Biochemist: The target is a CDI immunity protein domain-containing protein from Enterococcus.

Target sequence: MYKILYKDFLADASLSVDYNIGYDYLTFYNKSYGNVDYIQCTDHIYLIVDLDESSILGAKVMGLINYFSLDELDELEYPVVAESIKTLYTRIKNTPYSEE

Starting antibody Fv: VH: QVQLQESGPGLVKPSQTLSLTCSFSGFSLSTSSVVAGWIRQPSGKGLEWLAHIAYRDYKYYNPSLKSRLTISKDTSKNQVSLKITSVTAADTAVYFCARVDTLILAKVSWGQGTLVTVSS VL: DIQMTQSTSSLSASVGDRVTITCRASQSIFRELNWYQQKPGKAVKLLIYWANKLESGVPSRFSGSGSGTDYTLTISSLQQEDFATYFCQQESNNPWTFGQGTKLEIK

In silico complex, binder last:
Amino acid sequence: MYKILYKDFLADASLSVDYNIGYDYLTFYNKSYGNVDYIQCTDHIYLIVDLDESSILGAKVMGLINYFSLDELDELEYPVVAESIKTLYTRIKNTPYSEE
Amino acid sequence: QVQLQESGPGLVKPSQTLSLTCSFSGFSLSTSSVVAGWIRQPSGKGLEWLAHIAYRDYKYYNPSLKSRLTISKDTSKNQVSLKITSVTAADTAVYFCARVDTLILAKVSWGQGTLVTVSS
Amino acid sequence: DIQMTQSTSSLSASVGDRVTITCRASQSIFRELNWYQQKPGKAVKLLIYWANKLESGVPSRFSGSGSGTDYTLTISSLQQEDFATYFCQQESNNPWTFGQGTKLEIK
Repeated sequence: MYKILYKDFLADASLSVDYNIGYDYLTFYNKSYGNVDYIQCTDHIYLIVDLDESSILGAKVMGLINYFSLDELDELEYPVVAESIKTLYTRIKNTPYSEE
Repeated sequence: QVQLQESGPGLVKPSQTLSLTCSFSGFSLSTSSVVAGWIRQPSGKGLEWLAHIAYRDYKYYNPSLKSRLTISKDTSKNQVSLKITSVTAADTAVYFCARVDTLILAKVSWGQGTLVTVSS
Repeated sequence: DIQMTQSTSSLSASVGDRVTITCRASQSIFRELNWYQQKPGKAVKLLIYWANKLESGVPSRFSGSGSGTDYTLTISSLQQEDFATYFCQQESNNPWTFGQGTKLEIK
């Protein structure tokens, strides 16, 4: 369907990673200046795709900590993306909250 | 049915603090996917976002106004409040409260708006 | 801050016309864009969310399209009640920012 240009998204130095704690949104993607779209894959997971290259740039996960479940990764047809989400989820869940 | 109702003073004198309250019904502000906030529109002008308050009281302010703004949430009353200090005529506007459910494609619900006039 | 630009501030049209209103963002907003309708003295009404999703109760003559930085609101056959001001708004990053508005006037 869509091609994956990287064996491991998280190893790419140009990857943008953002977690908005108040909105509970995880977003990671490689920068693109072209035609980009969101494709919903599960209740909480959207792929970020480059329409011109037919390639996966990354993903957005809504409700990462409070609503998303790791079981949703079993529904995702792209194991590289699923592995990246699992790694980032674990990092974010284990990060100490700072009130300062 | 989701409803948002603004309450404000109508008239405020320059240099005073403007206080606004939004009462919500049809959902709970304690819900972790709910973000609530304030937008204003001066007469004949564009819309300007002021502030949001999210889960665990995470607050986001318009950087150009941040020093004058305070947003707060009272989940027991299901209310969100905004204070704007040291008001001038430039703060005369219709003030809207707004709600986002972060699990639903980022769509925004708006209140009807309340006019606040800053005048001597 | 992400700047939203509506290049046309006022547009004259007749009932039955197809109308297109454009909005450009200063950087990619990943289709996290809303369209609103506002009539004088009235509340702001959400029409389109996430670039192309029609809000409940909004007539199907309204549609949205676009990606990246360029977005469009289309009214396929203009009705009398559609004469209003239309705003785009990005929700991709804080602060939320709005286009300046396009006033649609009767010809």

Structural biologist: All the structures and outcomes here are computed predictions, and none has been tested at the bench.

Biochemist: Numbering each chain sequentially, what does heavy Arg56 to Phe do?

Structural biologist: Predicted affinity decreases sharply. The arginine, in CDR-H2, only grazes target Tyr97. With phenylalanine, the antibody cannot be placed reliably on the target, so there are no new contacts to explain the drop. The starting design remains the parent.

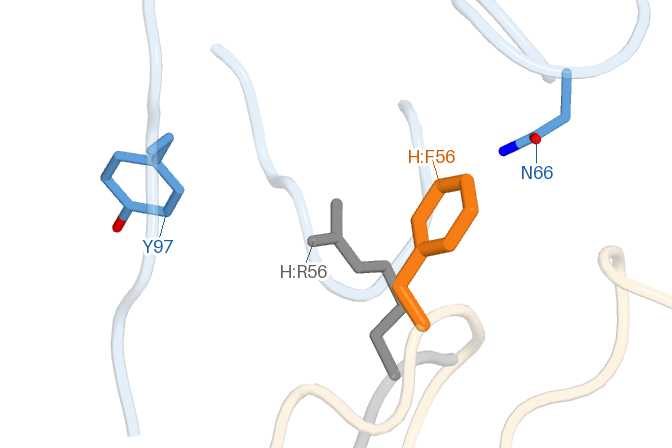
Heavy Arg56 to Phe, with the old side chain gray, the new one orange, and target Asn66 and Tyr97 blue. Here and below, any dashes link polar atoms that lie close in one sampled model; the description keeps to bonds found in a majority of the models.

Biochemist: What about heavy Tyr55 to Trp, heavy Lys107 to Arg and light Phe30 to Ile?

Structural biologist: That design comes out ahead in the prediction and becomes the parent. Heavy Tyr55 only brushes target Gly22 and Asn66, whereas the larger tryptophan lies against both, reaches target Ile65 and hydrogen-bonds to the backbone of target Ile21. In CDR-L1, light Ile30 keeps target Tyr29 but trades packing with target Val36 and Tyr38 for a hydrogen bond from its backbone to Tyr38. Neither residue at heavy 107 makes lasting contact. The tryptophan plausibly helps, but its effect is not isolated.

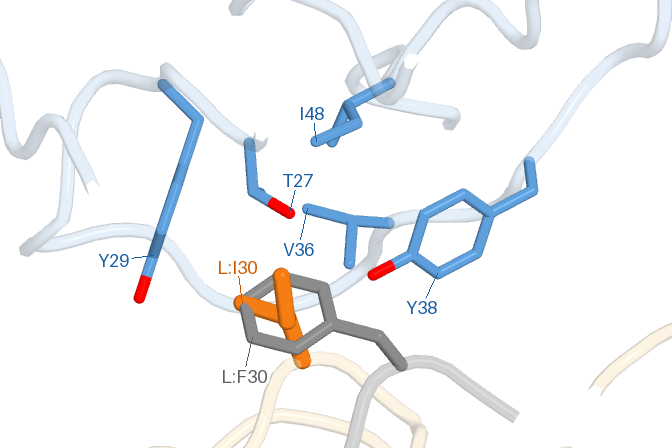
Light Phe30 to Ile, with target Tyr29, Val36 and Tyr38.

Biochemist: And heavy Trp55 to Gln with heavy Leu103 to Met?

Structural biologist: The pair is predicted to weaken binding, so the parent stays. Glutamine keeps the bond to the target Ile21 backbone and adds one to target Asn66, but loses the ring's packing against target Ile65 and Asn66. In CDR-H3, methionine adds target His44 and Gly63 to leucine's partners, Met62 and Tyr67, while heavy Leu105 loses target Tyr46. The added reach may not repay the lost packing.

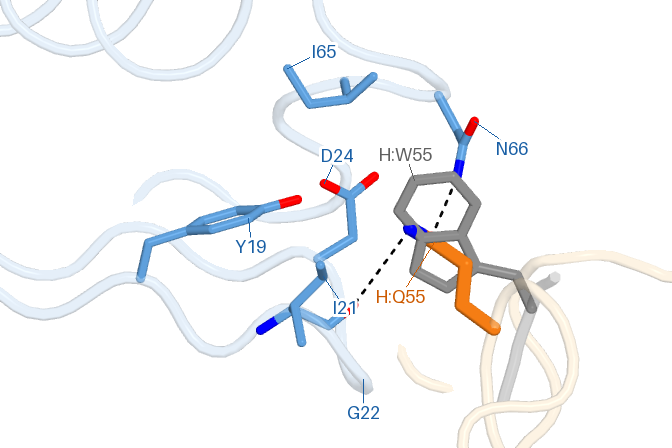
Heavy Trp55 to Gln, with target Ile21, Gly22, Ile65 and Asn66.

Biochemist: How do heavy Ser32 to Thr and heavy Leu105 to Trp fare?

Structural biologist: Predicted affinity is about unchanged, and neither is kept. In CDR-H1, threonine replaces serine's packing against target Asn66 and Tyr67 with a hydrogen bond to Tyr67. Tryptophan retains leucine's target Tyr46 and Met62, hydrogen-bonds to Tyr46 and extends to target Tyr38 and Lys60. However, light Trp50 loses target Lys60 and light Arg31 loses target Val36, so gains and losses may cancel.

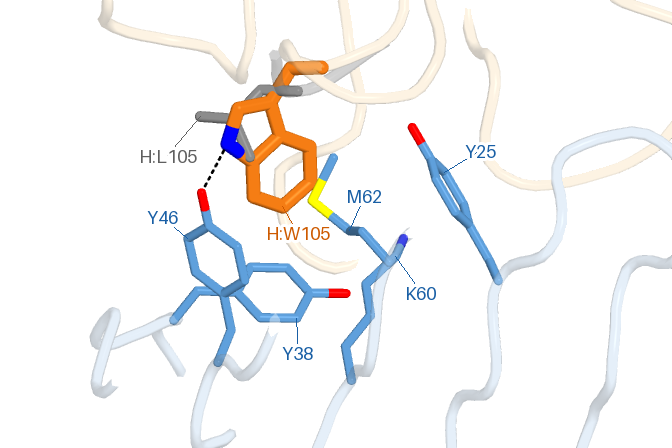
Heavy Leu105 to Trp, with target Tyr38, Tyr46, Lys60 and Met62.

Biochemist: What happens with heavy Ser33 to Gly and light Ile30 to Leu?

Structural biologist: The design falls far behind in the prediction and is dropped. In the parent, heavy Ser33 rests against target Tyr67 and bonds to it through its backbone, while light Ile30 meets target Tyr29 and Tyr38. The variant gives no trustworthy complex. Glycine might loosen its loop, but either substitution could be responsible.

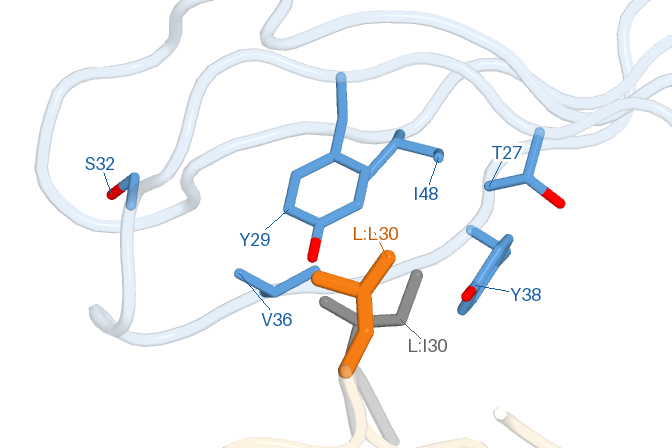
Light Ile30 to Leu, with target Tyr29, Val36 and Tyr38.

Biochemist: And heavy Ser33 to Arg, light Arg31 to Gln and light Asn94 to Pro?

Structural biologist: Predicted affinity decreases greatly, leaving the parent in place. No dependable binding arrangement emerges. The substitutions put heavy Ser33's hold on target Tyr67 at risk and remove the charge that pairs light Arg31 with target Asp37. Light Asn94 has no consistent partner, though proline could reshape CDR-L3. These possibilities cannot be separated.

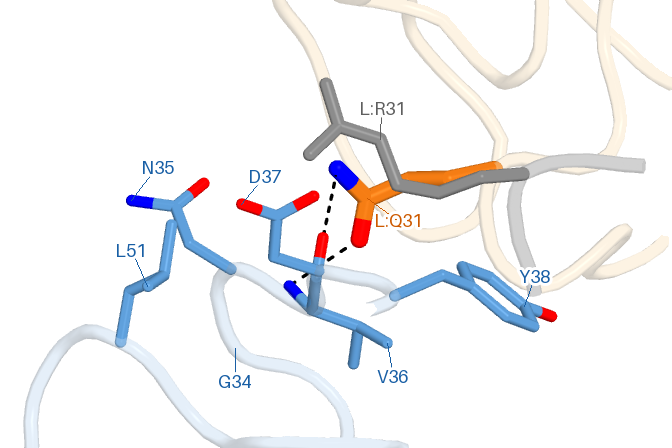
Light Arg31 to Gln, with target Val36, Asp37 and Tyr38.

Biochemist: What about heavy Ser32 to Asn with light Arg31 to Lys?

Structural biologist: Together they are predicted to strengthen binding, and both carry forward. Asparagine keeps serine's packing against target Asn66 and Tyr67 and adds a hydrogen bond to Asn66, a natural partner for an amide. Lysine preserves the salt bridge to target Asp37 but gives up arginine's contact with target Val36. Light Glu91 also gains a hydrogen bond to target Tyr23, so the benefit may be shared.

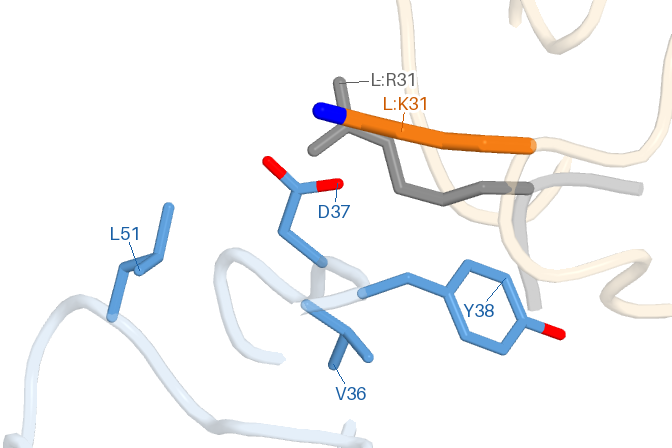
Light Arg31 to Lys, with target Val36, Asp37 and Tyr38.

Biochemist: How does heavy Arg56 to Phe behave on this parent?

Structural biologist: It comes out far behind in the prediction again and is discarded. Arginine touches target Tyr97, and phenylalanine touches both that and target Ile21. In the neighbouring loop, though, heavy Asn32 loses target Asn66, and heavy Ser33 loses its backbone bond to target Tyr67. The local gain may come at the expense of how CDR-H1 sits.

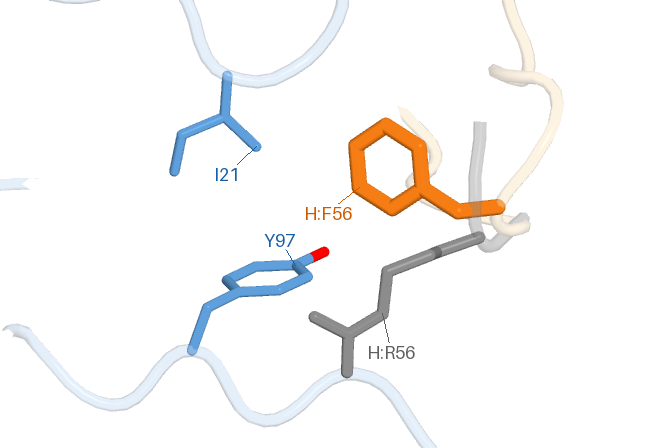
Heavy Arg56 to Phe, with target Ile21 and Tyr97.

Biochemist: And heavy Trp55 to Leu with heavy Arg56 to Lys?

Structural biologist: Predicted affinity decreases, so neither stays. Leucine settles against target Gly22 and Tyr23, bonding backbone to backbone with Gly22, but forfeits tryptophan's contacts with target Ile21, Ile65 and Asn66. Lysine meets target Tyr97 as arginine does. Farther away, light Lys31 loses its salt bridge to target Asp37. The missing ring is a plausible cause, though not an isolated one.

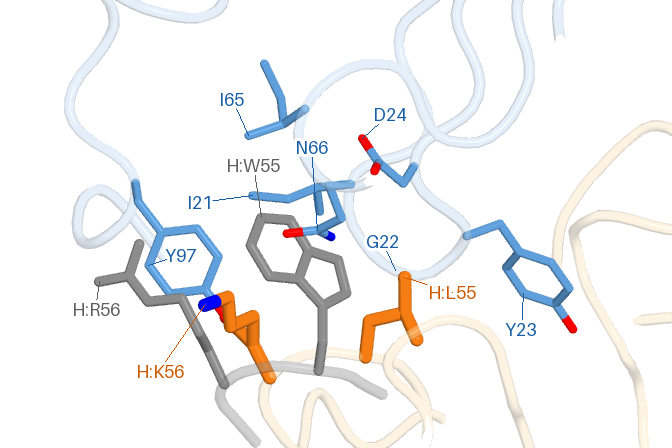
Heavy Trp55 to Leu and heavy Arg56 to Lys, with target Ile21, Gly22, Tyr23, Asn66 and Tyr97.

Biochemist: What does light Ile30 to Asp do alone?

Structural biologist: It is predicted to weaken binding and is not kept. Isoleucine's packing against target Tyr29 and Tyr38 gives way to hydrogen bonds with them, and heavy Asn32 loses contacts with target Asn66 and Tyr67. I infer that this aromatic patch suits a nonpolar side chain better than a carboxylate, which is costly to strip of water.

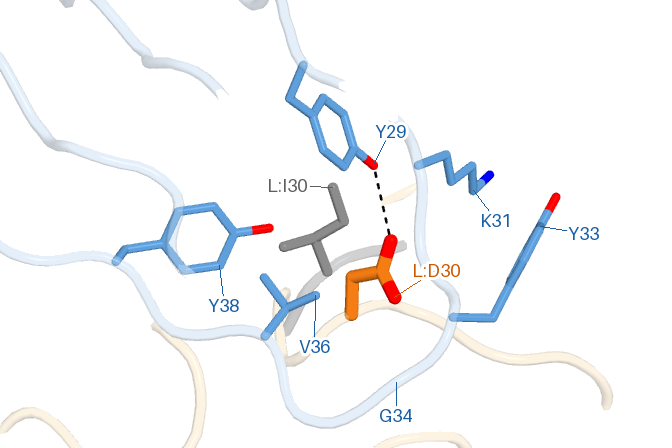
Light Ile30 to Asp, with target Tyr29, Val36 and Tyr38.

Biochemist: What about heavy Trp55 to Leu with light Ile30 to Arg?

Structural biologist: There is a large decrease in predicted affinity, and the parent stands. Leucine again loses target Ile21, Ile65 and Asn66. Arginine still touches target Tyr29 but holds target Tyr38 only through a backbone hydrogen bond. The salt bridge to target Asp37 passes from light Lys31 to light Lys53, and CDR-H1 loses hydrogen bonds. Reduced packing by both chains may be the cost.

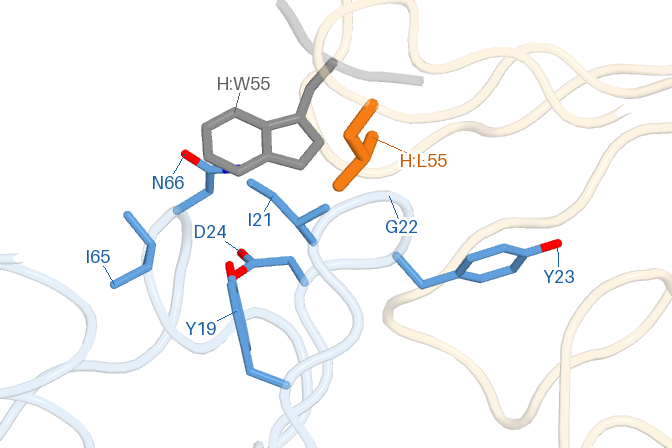
Heavy Trp55 to Leu, with target Ile21, Gly22, Tyr23, Ile65 and Asn66.

Biochemist: How do light Ser92 to Arg and light Pro95 to Lys fare?

Structural biologist: Predicted affinity increases, making this the new parent. Neither original CDR-L3 residue engages the target consistently. Arginine forms a salt bridge with target Asp18 and bonds through its backbone to target Asn20, despite approaching the like charge of target Lys60. Light Lys95 finds no regular partner, while heavy Trp55 gains target Asp24. The salt bridge is an appealing explanation, but replacing proline could also help the loop adjust.

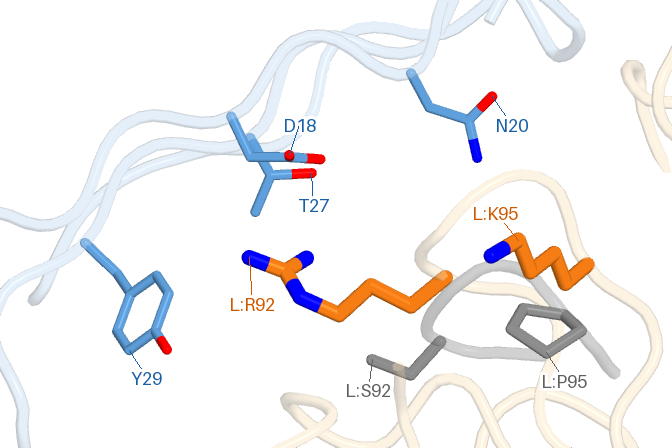
Light Ser92 to Arg and light Pro95 to Lys, with target Asp18, Asn20, Thr27 and Tyr29.

Biochemist: And heavy Trp55 to Tyr, light Ser28 to Asn and light Glu32 to Gln?

Structural biologist: They are predicted to weaken binding greatly, and none carries forward. Of tryptophan's broad footprint, tyrosine keeps only target Asn66. Neutral glutamine reduces the salt bridge with target Lys60 to a hydrogen bond. Light 28 goes from skimming target Tyr29 to resting against target Tyr33. Lost packing and lost charge pairing could both contribute.

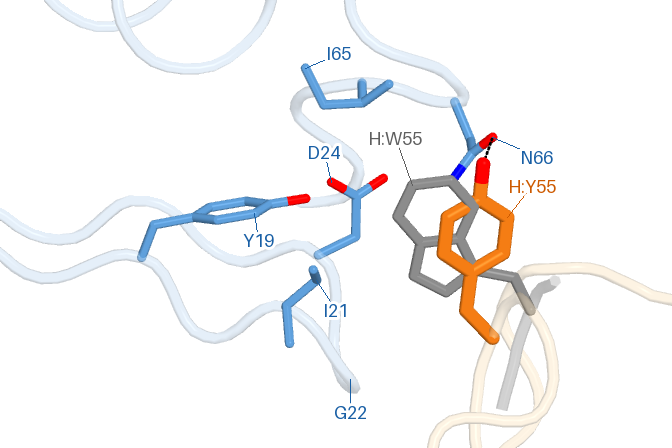
Heavy Trp55 to Tyr, with target Ile21, Gly22, Asp24, Ile65 and Asn66.

Biochemist: What happens with light Trp50 to Asp and light Glu91 to Tyr?

Structural biologist: The prediction puts this design far behind the parent, which stays. In CDR-L2, tryptophan spans target Tyr25, Tyr38, Tyr46, Lys60 and Met62, whereas aspartate keeps hold of none. Tyrosine at light 91 still touches target Tyr23 but lacks glutamate's hydrogen bond. A small, charged residue probably cannot replace a broad ring on this largely aromatic surface, although both substitutions may matter.

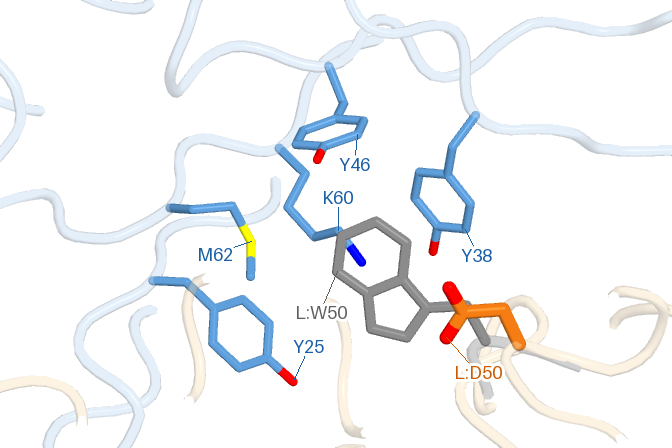
Light Trp50 to Asp, with target Tyr25, Tyr38, Tyr46, Lys60 and Met62.

Biochemist: What about heavy Thr102 to Ile with heavy Leu103 to Phe?

Structural biologist: Predicted affinity decreases steeply, so both are dropped. Isoleucine reproduces threonine's contacts with target Tyr23 and Tyr25. Phenylalanine keeps target Tyr67 but loses leucine's contact with target Met62. Heavy Asn32 also loses target Tyr67, and heavy Trp55 its bond to target Ile21, suggesting that extra bulk in CDR-H3 disturbs neighbouring loops.

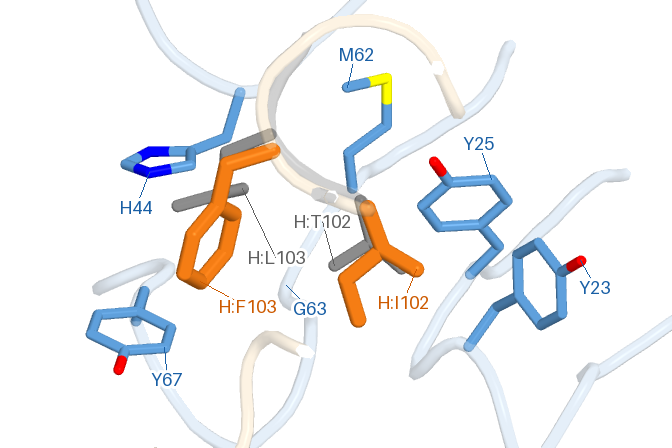
Heavy Thr102 to Ile and heavy Leu103 to Phe, with target Tyr23, Tyr25, Met62 and Tyr67.

Biochemist: And heavy Asn32 to Tyr?

Structural biologist: It comes out roughly level in the prediction, and the parent keeps asparagine. Tyrosine still lies against target Asn66 and Tyr67, without the hydrogen bonds. Its larger surface may make up for them.

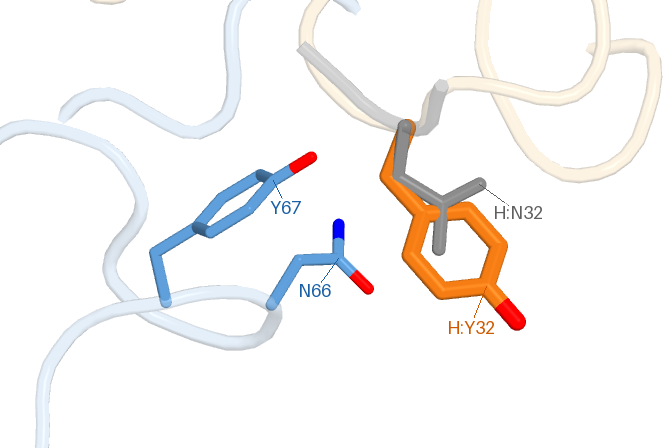
Heavy Asn32 to Tyr, with target Asn66 and Tyr67.

Biochemist: What does light Lys31 to Ile do?

Structural biologist: It is predicted to strengthen binding and is kept. In this parent, lysine touches target Val36, Asp37 and Tyr38 and bonds to the Val36 backbone, but forms no salt bridge. Isoleucine retains the packing against target Asp37 and Tyr38. Light Glu32 gains a hydrogen bond to target Tyr38 and light Ser67 one to the target Val36 backbone, though light Ile30 and Lys53 lose theirs to Tyr38. A compact nonpolar side chain may fit here better than an unpaired charge.

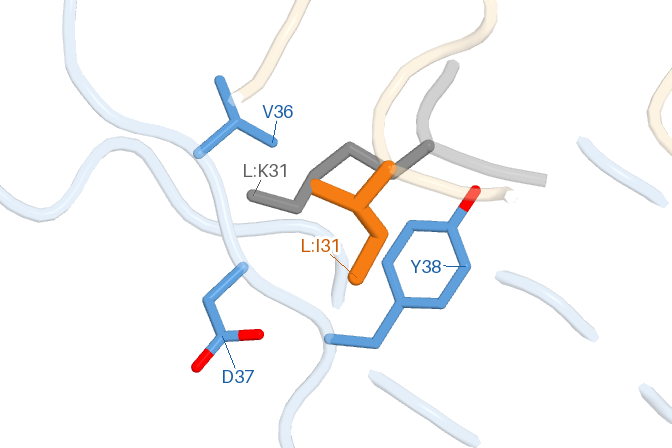
Light Lys31 to Ile, with target Val36, Asp37 and Tyr38.

Biochemist: Which design is best overall?

Structural biologist: This one, which comes out far ahead of the start in the prediction, with a confidently modelled interface. It carries heavy Asn32, Trp55 and Arg107, and light Ile30, Ile31, Arg92 and Lys95.

Final sequence: VH: QVQLQESGPGLVKPSQTLSLTCSFSGFSLSTNSVVAGWIRQPSGKGLEWLAHIAWRDYKYYNPSLKSRLTISKDTSKNQVSLKITSVTAADTAVYFCARVDTLILARVSWGQGTLVTVSS VL: DIQMTQSTSSLSASVGDRVTITCRASQSIIIELNWYQQKPGKAVKLLIYWANKLESGVPSRFSGSGSGTDYTLTISSLQQEDFATYFCQQERNNKWTFGQGTKLEIK

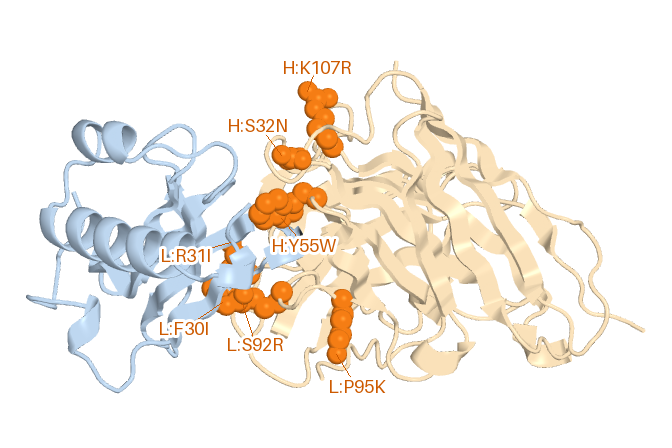
The final complex, with the target pale blue, the binder pale orange and side chains that differ from the start as orange spheres.

Biochemist: So what does this target want from a binder?

Structural biologist: The predictions favor broad rings and medium-sized, mostly nonpolar side chains across its tyrosine-rich face. Heavy Trp55 covers target Gly22, Ile65 and Asn66, and light Trp50 covers target Tyr38, Tyr46 and Lys60. Heavy Thr102 and Leu103 fit against target Tyr23, Tyr25, Met62 and Tyr67, while light Ile30 and Ile31 meet target Tyr38. Heavy 32 accepts asparagine or tyrosine beside target Asn66 and Tyr67.

They also favor charges that have partners: light Glu32 with target Lys60, light Lys53 with target Asp37, and light Arg92 with target Asp18.

The clearest things to avoid are phenylalanine in place of heavy Arg56 and aspartate at light 30, each predicted to weaken binding by itself. With less certainty, because the substitutions come in combination, the predictions also disfavor shrinking either tryptophan, replacing heavy Ser33, neutralizing light Glu32 or enlarging heavy 102 and 103.